# Side chains and strand pairing at a pentraxin surface

A tryptophan, the largest side chain at this binding site, sat beside a methionine and a histidine on a strand of the target, a pentraxin family member from Neogobius melanostomus. The design set against it was a 68-residue minibinder. All structures and binding effects described here were computed, and experiments would be needed to confirm them.

Target sequence: MSGKMLVFPEETYKAPVRLTTSTQNLGAVTVCLRYLTDLTRGTTYFSLATPSHFNGFLIYKYGSSNEISVFVRDTRSIFKGQDFQLSRWQSVCSTWDAASGLVQLWLDGKPSSMKFITNTNITGPMIIVLGQVQYETHGGGFVTEDSFMGMISDIHMWDHVLPPCHIEYYTNKQSFPVLFKKCFN

Starting binder: MIEMEEVEIYYGDKQLYKVELPAPFARKIKKAIDEVKKEKGDNLTEKDLREKLNEELSKMGIAFHFSQ

The two are predicted to dock like this:
């Protein structure tokens, strides 16, 4: 009955959630989240910075262009033709792994093409911030112009690439049961 | 108006995590971490702390699935 959601009620240069980890060495990542927003300008969903790459893993929505960018190690991939909707809950996921170097995006469970971005692991202590980009700073550099306003829920991060069927479970608001680990079809 | 608080989570001398959140959530995390340290005593592992932090973050709708 009660939802687990983070409310970003106004434009701000402050981060409502910041997590700093010890040094990590990520060879892969998947991030999924749900959002509801009326913003027509660009905004940030998820920002992971390392000391060497302030956009270690970043999911950023461009304004009214139907484009979502994913950055890995400060390199950008642009996903066009995304059916972004104001005032409606949507889910976004992005995957990347160093072995293939490929990044991919799903909006409401619809996969993009895979794009090459980098074969190099994300390394160092991570600072993860929701709703803010870390402009030229490890753990700071927040600006109102790129801040999220609205609601974000069900934020998940994995250190591996989720198979498409698990992304489908996420998109359909299904739990990840311990006993259900195989994908069919 | 929302007061933010910081929780630092150590395993021995190693800082594993630093979390900055609204004060009520930060206080719950701090309490939960203190309790698992007391419960585990000398048997405390980094995994114990990671799992407890993730348990508390999940109450806010945030889940980190690190294998190690």
């Amino acid at each position: 009955m009660s939802g687990k959601m983070l409310v970003f009620p106004e434009e701000t240069y402050k981060a409502p959630v910041r997590l700093t980890t010890s040094t990590q060495n990520l060879g892969a990542v998947t991030v999924c989240l749900r959002y509801l927003t009326d913003l027509t300008r660009g905004t940030t969903y998820f920002s992971l910075a390392t000391p060497s790459h302030f956009n270690g893993f970043l999911i950023y929505k461009y304004g009214s262009s139907n484009e979502i960018s994913v950055f890995v190690r400060d390199t950008r991939s642009i996903f066009k033709g995304q059916d972004f909707q104001l005032s409606r809950w949507q889910s976004v996921c992005s995957t990347w792994d160093a072995a293939s170097g490929l990044v991919q995006l799903w909006l409401d469970g619809k996969p993009s093409s895979m794009k090459f971005i980098t074969n190099t692991n994300i390394t160092g202590p991570m600072i993860i911030v929701l709703g803010q980009v870390q402009y030229e700073t490890h753990g700071g550099g927040f600006v109102t112009e790129d801040s999220f306003m609205g609601m974000i829920s069900d934020i998940h991060m994995w250190d591996h690439v989720l198979p498409p069927c698990h992304i489908e479970y996420y998109t359909n608001k299904q739990s990840f049961p311990v006993l259900f680990k195989k994908c069919f079809n | 108006m929302i007061e933010m608080e910081e929780v630092e989570i150590y395993y021995g001398d190693k800082q594993l995590y630093k979390v900055e959140l609204p004060a009520p959530f930060a206080r719950k995390i701090k309490k939960a971490i203190d309790e698992v340290k007391k419960e585990k005593g000398d048997n405390l592992t980094e995994k114990d702390l990671r799992e407890k932090l993730n348990e508390e973050l999940s109450k806010m709708g945030i889940a980190f699935h690190f294998s190690q």

The starting binder paired with the target along two stretches of backbone. Its second strand, through L16, K18 and E20, hydrogen-bonded to target S22, T20 and R18. Binder G61, A63, H65 and S67, in and around the third strand, bonded to target I155, M157 and D159, with H65 resting on the tryptophan, W158. Binder I62 and F64 packed against hydrophobic target side chains.

Each candidate was compared with the template, the best design up to that point. Edits always refer to binder residues.

## K18R/M60R/Q68N

With K18R/M60R/Q68N, the modelled interface deteriorated sharply, and the binder could not be placed reliably. Binder K18 had paired with target T20, while M60 had grazed target K4, L6 and V17. Arginine at 60 may have been ill suited to those greasy or positive neighbours, but no edit was isolated.

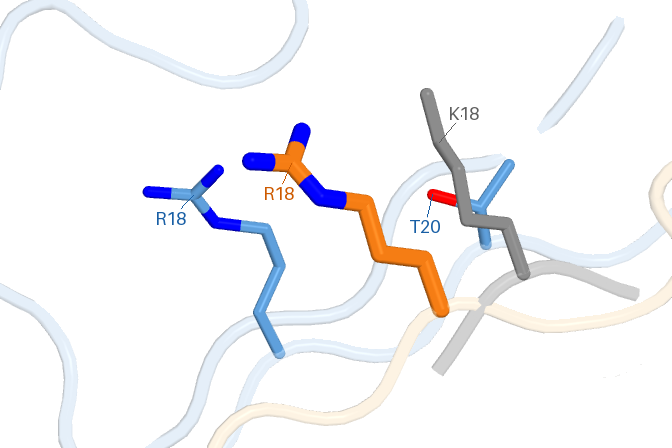
K18R near target R18 and T20, with the old side chain gray, the new one orange and the target's residues blue. The close-ups each come from a single predicted structure, whose polar contacts are dashed; the discussion ignores those that don't recur across predictions.

## E8K/L21Q/F64L

E8K/L21Q/F64L was predicted to be strongly deleterious. Binder L21 had packed on target V17, and F64 on target L19, I128 and M157, whereas E8 had no lasting contact. The edits reversed a charge, added polarity and removed a ring all at once, and without a dependable pose their effects could not be separated.

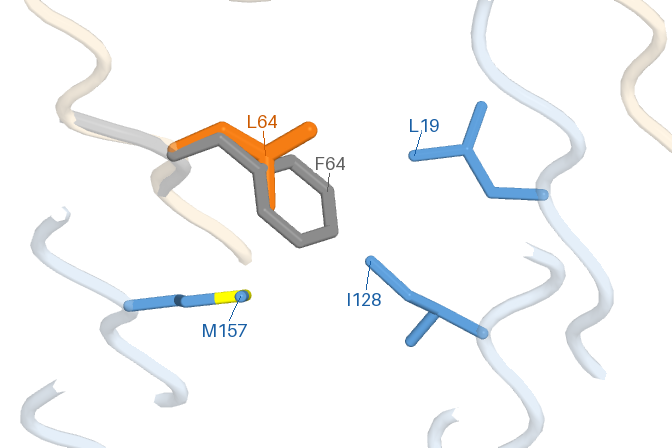
F64L with target L19, I128 and M157.

## K14R/Y17V/S58G

K14R/Y17V/S58G was inferior by the score. Binder Y17 had covered target L19 and T21, but the shorter valine reached only L19. Positions 14 and 58 lost their faint contacts, and the backbone bonds to target T20 and S22 disappeared. Loosened strand pairing probably outweighed the packing gained by binder V19 and F66.

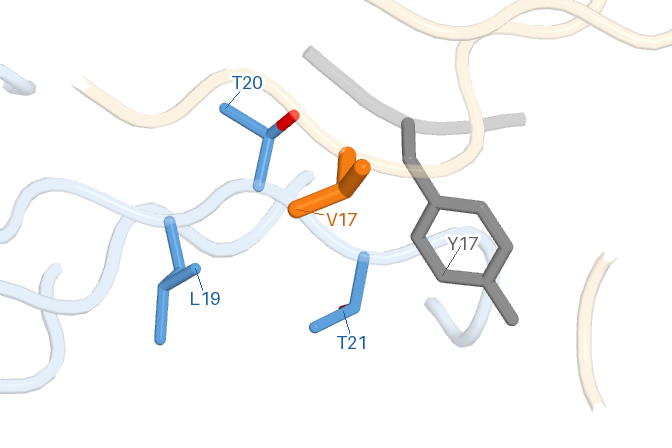
Y17V beside target L19, T20 and T21.

## L16F/K18Q

The calculation heavily disfavored L16F/K18Q and produced no trustworthy pose. Binder L16 and K18 had made backbone bonds to target S22 and T20. Any of these side chains permits such bonds in principle, so the cause was unclear, although the lysine's packing on T20 may have mattered.

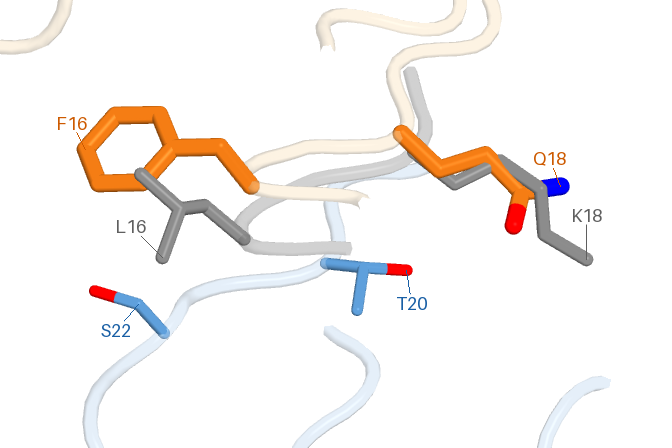
K18Q and L16F with target T20 and S22.

## L16I/H65Y

L16I/H65Y was predicted to be harmful. Binder I16 kept the backbone bond to target S22. Y65 also kept its backbone bonds and packed on target H156 and W158, but it lost histidine's hydrogen bond to H156 and its packing on M157. The larger ring seemed an incomplete substitute.

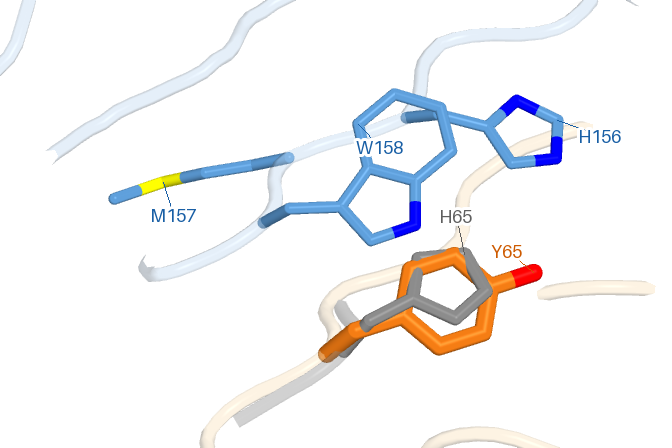
H65Y among target H156, M157 and W158.

## I62V/A63V/F66L

I62V/A63V/F66L was predicted to be neutral, so the template stayed. Binder I62 had packed on target L6, V17, L130 and I155, a patch that valine only skimmed. V63 preserved alanine's contacts, while L66 loosened the hold on target M126 and M157. Thinner packing here was apparently tolerated, or offset by the larger residue at 63.

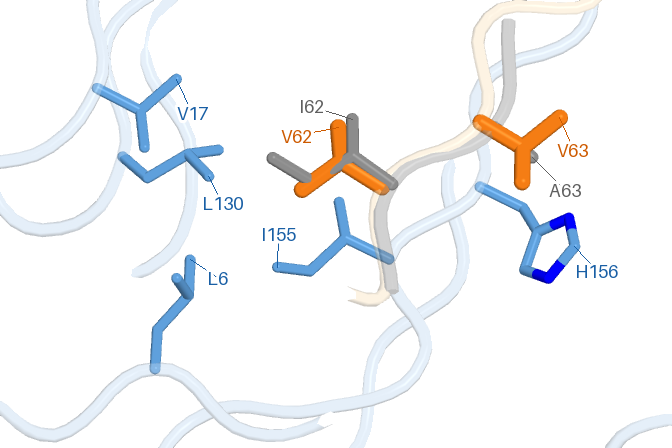
A63V and I62V with target L6, V17, L130, I155 and H156.

## Y17Q/L53W/G61W

Y17Q/L53W/G61W proved far inferior by the score, with no credible placement of the binder. Glutamine replaced the ring that had lain on target L19 and T21, and tryptophans replaced binder L53, near target L19, and G61, whose backbone had bonded to target I155. So much bulk at a glycine could have obstructed strand pairing.

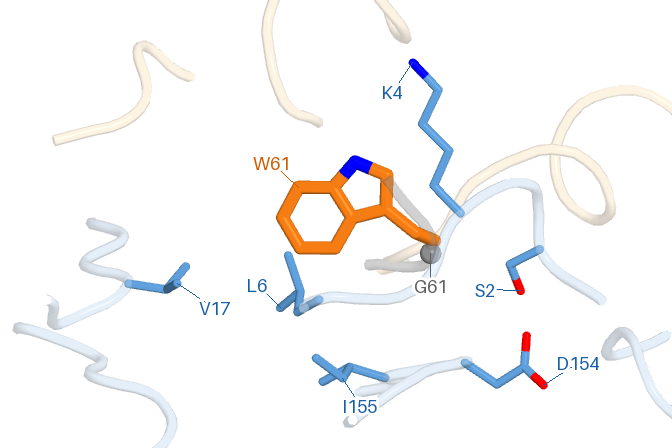
G61W amid target S2, K4, L6, V17, D154 and I155.

## M60I/F66L/Q68N

With M60I/F66L/Q68N, the modelled interface improved, and this candidate became the template. Binder I60 stayed lightly against target K4 and L6, L66 traded firm packing on target M126 and M157 for broader, lighter contact, and N68 brushed target Q24 instead of D159. Binder L21 stopped packing on target V17. These contacts did not explain the gain.

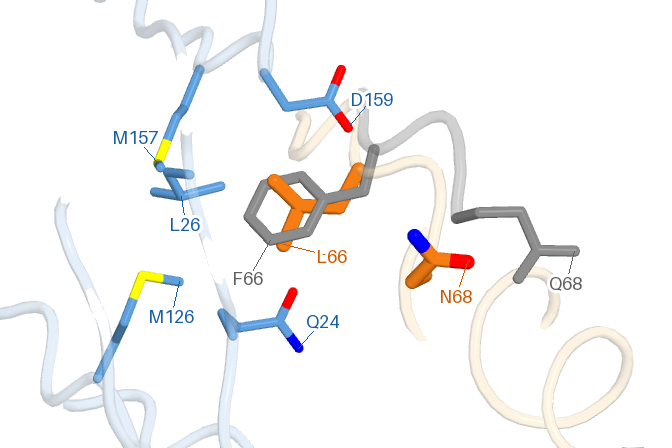
F66L and Q68N with target Q24, L26, M126, M157 and D159.

## Y17L/D42E

Y17L/D42E was predicted to be very harmful. Binder L17 held target L19 but not T21, and position 42 stayed clear of the target. Despite gains around binder G61, I62 and L66, the second strand lost its bond to target S22, its packing on T20 and the salt bridge from binder E20 to target R18. That erosion was a plausible cause.

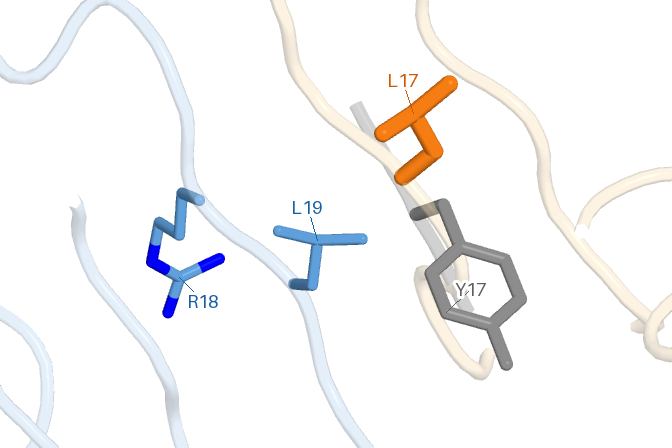
Y17L with target R18 and L19, the old binder laid onto the new pose.

## Q15W/K28F/L53I

The calculation strongly disfavored Q15W/K28F/L53I, leaving the pose uncertain. Binder Q15 and L53 had only grazed target S22 and L19, and K28 had no persistent contact. Such sparse contacts offered no explanation, though the new aromatics and a β-branched residue in a helix might have disturbed the binder's own fold.

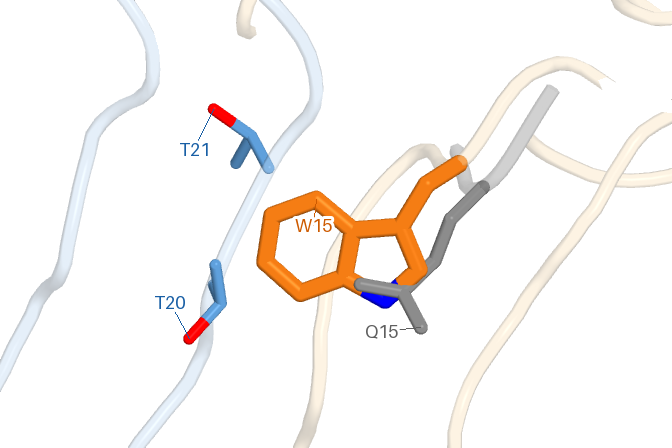
Q15W near target T20 and T21, the variant laid onto the earlier design's pose.

## Y11H/I60L/H65E

Y11H/I60L/H65E was predicted to be severely deleterious. Contacts at binder 11 and 60 were unchanged. E65 hydrogen-bonded to target H156 and W158 and kept the backbone pairing, but, like tyrosine earlier, it no longer packed on target M157. That shared loss may have mattered, as may the cost of stripping water from a carboxylate.

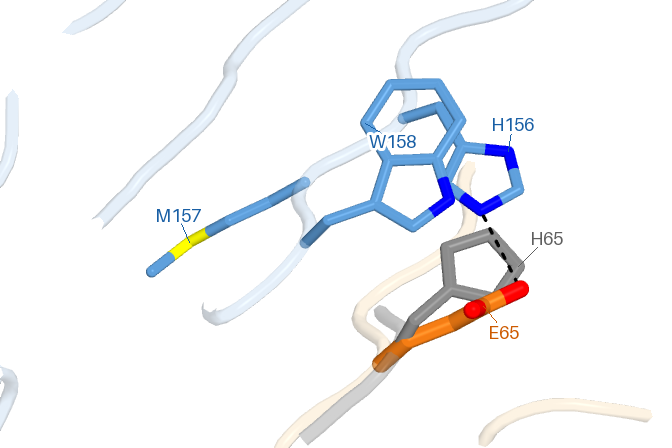
H65E among target H156, M157 and W158.

## K59N/G61M

Under K59N/G61M, the modelled interface deteriorated greatly, and no reliable pose emerged. Binder K59 had made only glancing contact with target K4, while G61 had paired with target I155. As with tryptophan, a side chain at 61 may have crowded the backbone or restricted a turn that glycine allowed.

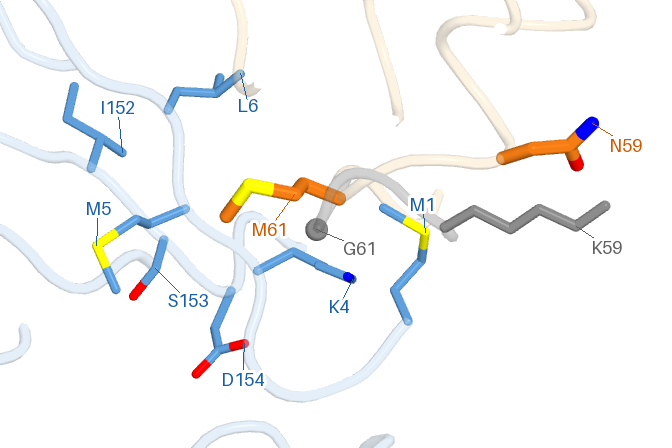
G61M and K59N with target M1, K4, M5, L6, I152, S153 and D154.

## M1F/K59S/I60F

M1F/K59S/I60F was much inferior by the score. Binder position 1 lost a faint contact with target E10, S59 still grazed target K4, and F60 grazed target K4 and L6 as isoleucine had. The ring bought no extra packing, but these small differences did not account for the large drop.

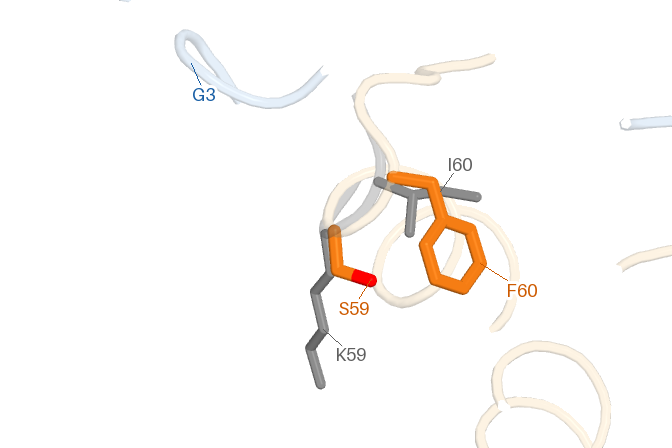
I60F and K59S near target G3.

## L21I/A63F/F64Y

L21I/A63F/F64Y was disfavored by the calculation. Binder I21 gained packing on target V17, F63 retained alanine's contacts, and Y64 lay on target L19, I128 and M157 as phenylalanine had. The contacts showed no obvious defect, although a hydroxyl among those nonpolar residues could have been costly.

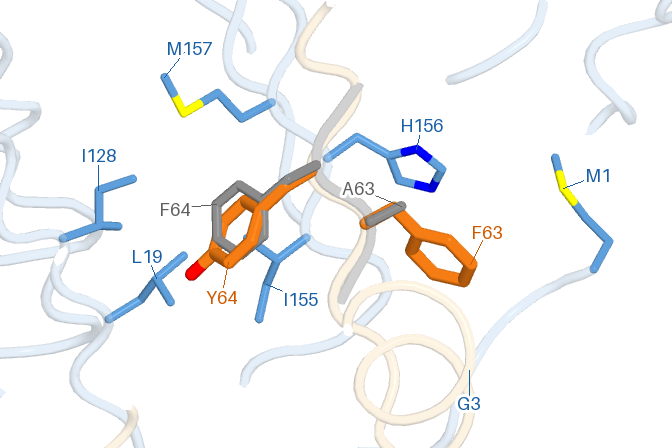
A63F and F64Y with target M1, G3, L19, I128, I155, H156 and M157.

## Y11H/Q15M/F64L

Y11H/Q15M/F64L was predicted to be beneficial and was carried forward as the template. Binder H11 stayed off the target, and M15 brushed target S22 as glutamine had. L64 touched target L19, I128 and M157 more lightly than the ring, while binder L21, L57 and I62 gained packing on target V17, L19 and L6, respectively. The smaller residue may have let its neighbours settle closer. Y11H and F64L had each appeared in a much poorer candidate, so neither was prohibitive in itself.

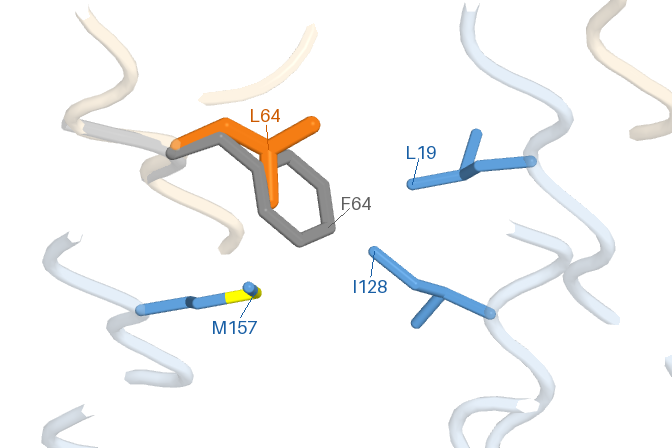
F64L facing target L19, I128 and M157.

## L21A/L66F

L21A/L66F was predicted to be harmless but no advance, and the template stood. Binder A21 gave up leucine's packing on target V17, while F66 restored firm contact with target M126 and M157. Target L19 exchanged binder V19 and L57 for Y17 and L64 as packing partners. Gains and losses apparently balanced.

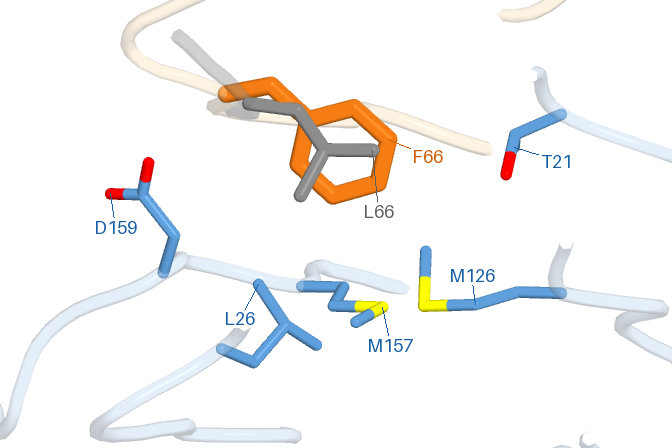
L66F with target T21, L26, M126, M157 and D159.

## F25L/I62Y/L66M

F25L/I62Y/L66M brought a steep deterioration of the modelled interface. Binder position 25 remained off the target, Y62 reached target L19 but left L6, and M66 packed on target Q24, L26 and D159. Binder N68 lost its backbone bond to target Q24. Tyrosine may have been too large or polar for a patch that had accepted isoleucine and valine.

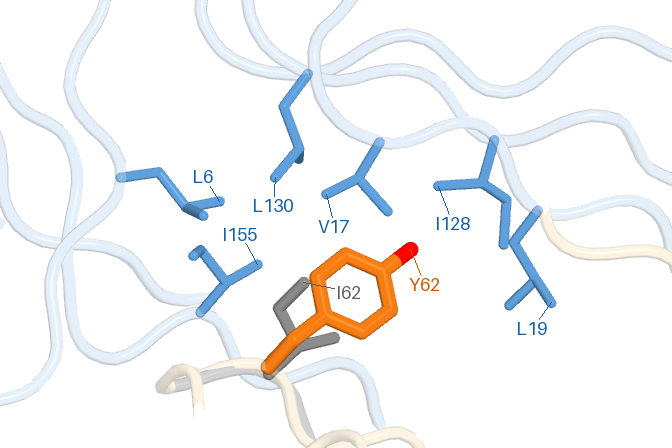
I62Y among target L6, V17, L19, I128, L130 and I155.

## Y17L/L21A

Y17L/L21A was superior by the score and became the template. Binder Y17 had packed only on target T21, whereas L17 covered both L19 and T21. A21 merely skimmed target P16 and V17. Binder S58 and L64 gained packing on target M1 and L19, while a few contacts went, including binder L16's bond to target S22. Y17L had fared badly alongside D42E on an earlier template, suggesting that its value depended on its surroundings.

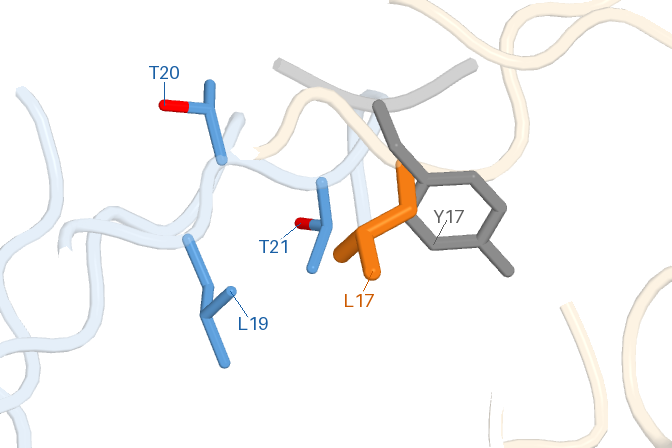
Y17L beside target L19, T20 and T21.

## The resulting design

The best design overall carried Y11H/Q15M/Y17L/L21A/M60I/F64L/F66L/Q68N. It was far superior to the start by the score, and its interface was predicted with confidence.

Final binder: MIEMEEVEIYHGDKMLLKVEAPAPFARKIKKAIDEVKKEKGDNLTEKDLREKLNEELSKIGIALHLSN

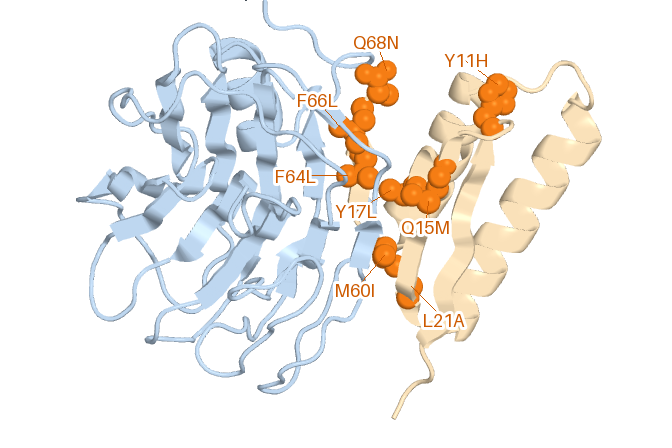
The whole final complex, with the target pale blue, the binder pale orange and side chains that differ from the start as orange spheres.

## What the target asked of a binder

The predictions favored backbone pairing along both stretches: binder K18 and E20 against target T20 and R18, with E20's acid forming a salt bridge, and binder G61, A63, H65 and S67 against target D154 to D159. They favored retaining glycine at 61 and histidine at 65, which combined a hydrogen bond to target H156 with packing on M157 and W158.

Elsewhere they favored moderately sized nonpolar side chains: binder L17, V19 and L64 around target L19, M15 on target T21, I60 on target L6 and I62 on target I155. Binder position 66 accepted leucine or phenylalanine, and 21 could shrink to alanine.

The calculations argued against bulk at binder 61, tyrosine at 62 or 64, tyrosine or glutamate at 65, arginine or phenylalanine at 60, and replacing K18. Because every candidate combined edits, these remained inferred preferences rather than isolated effects.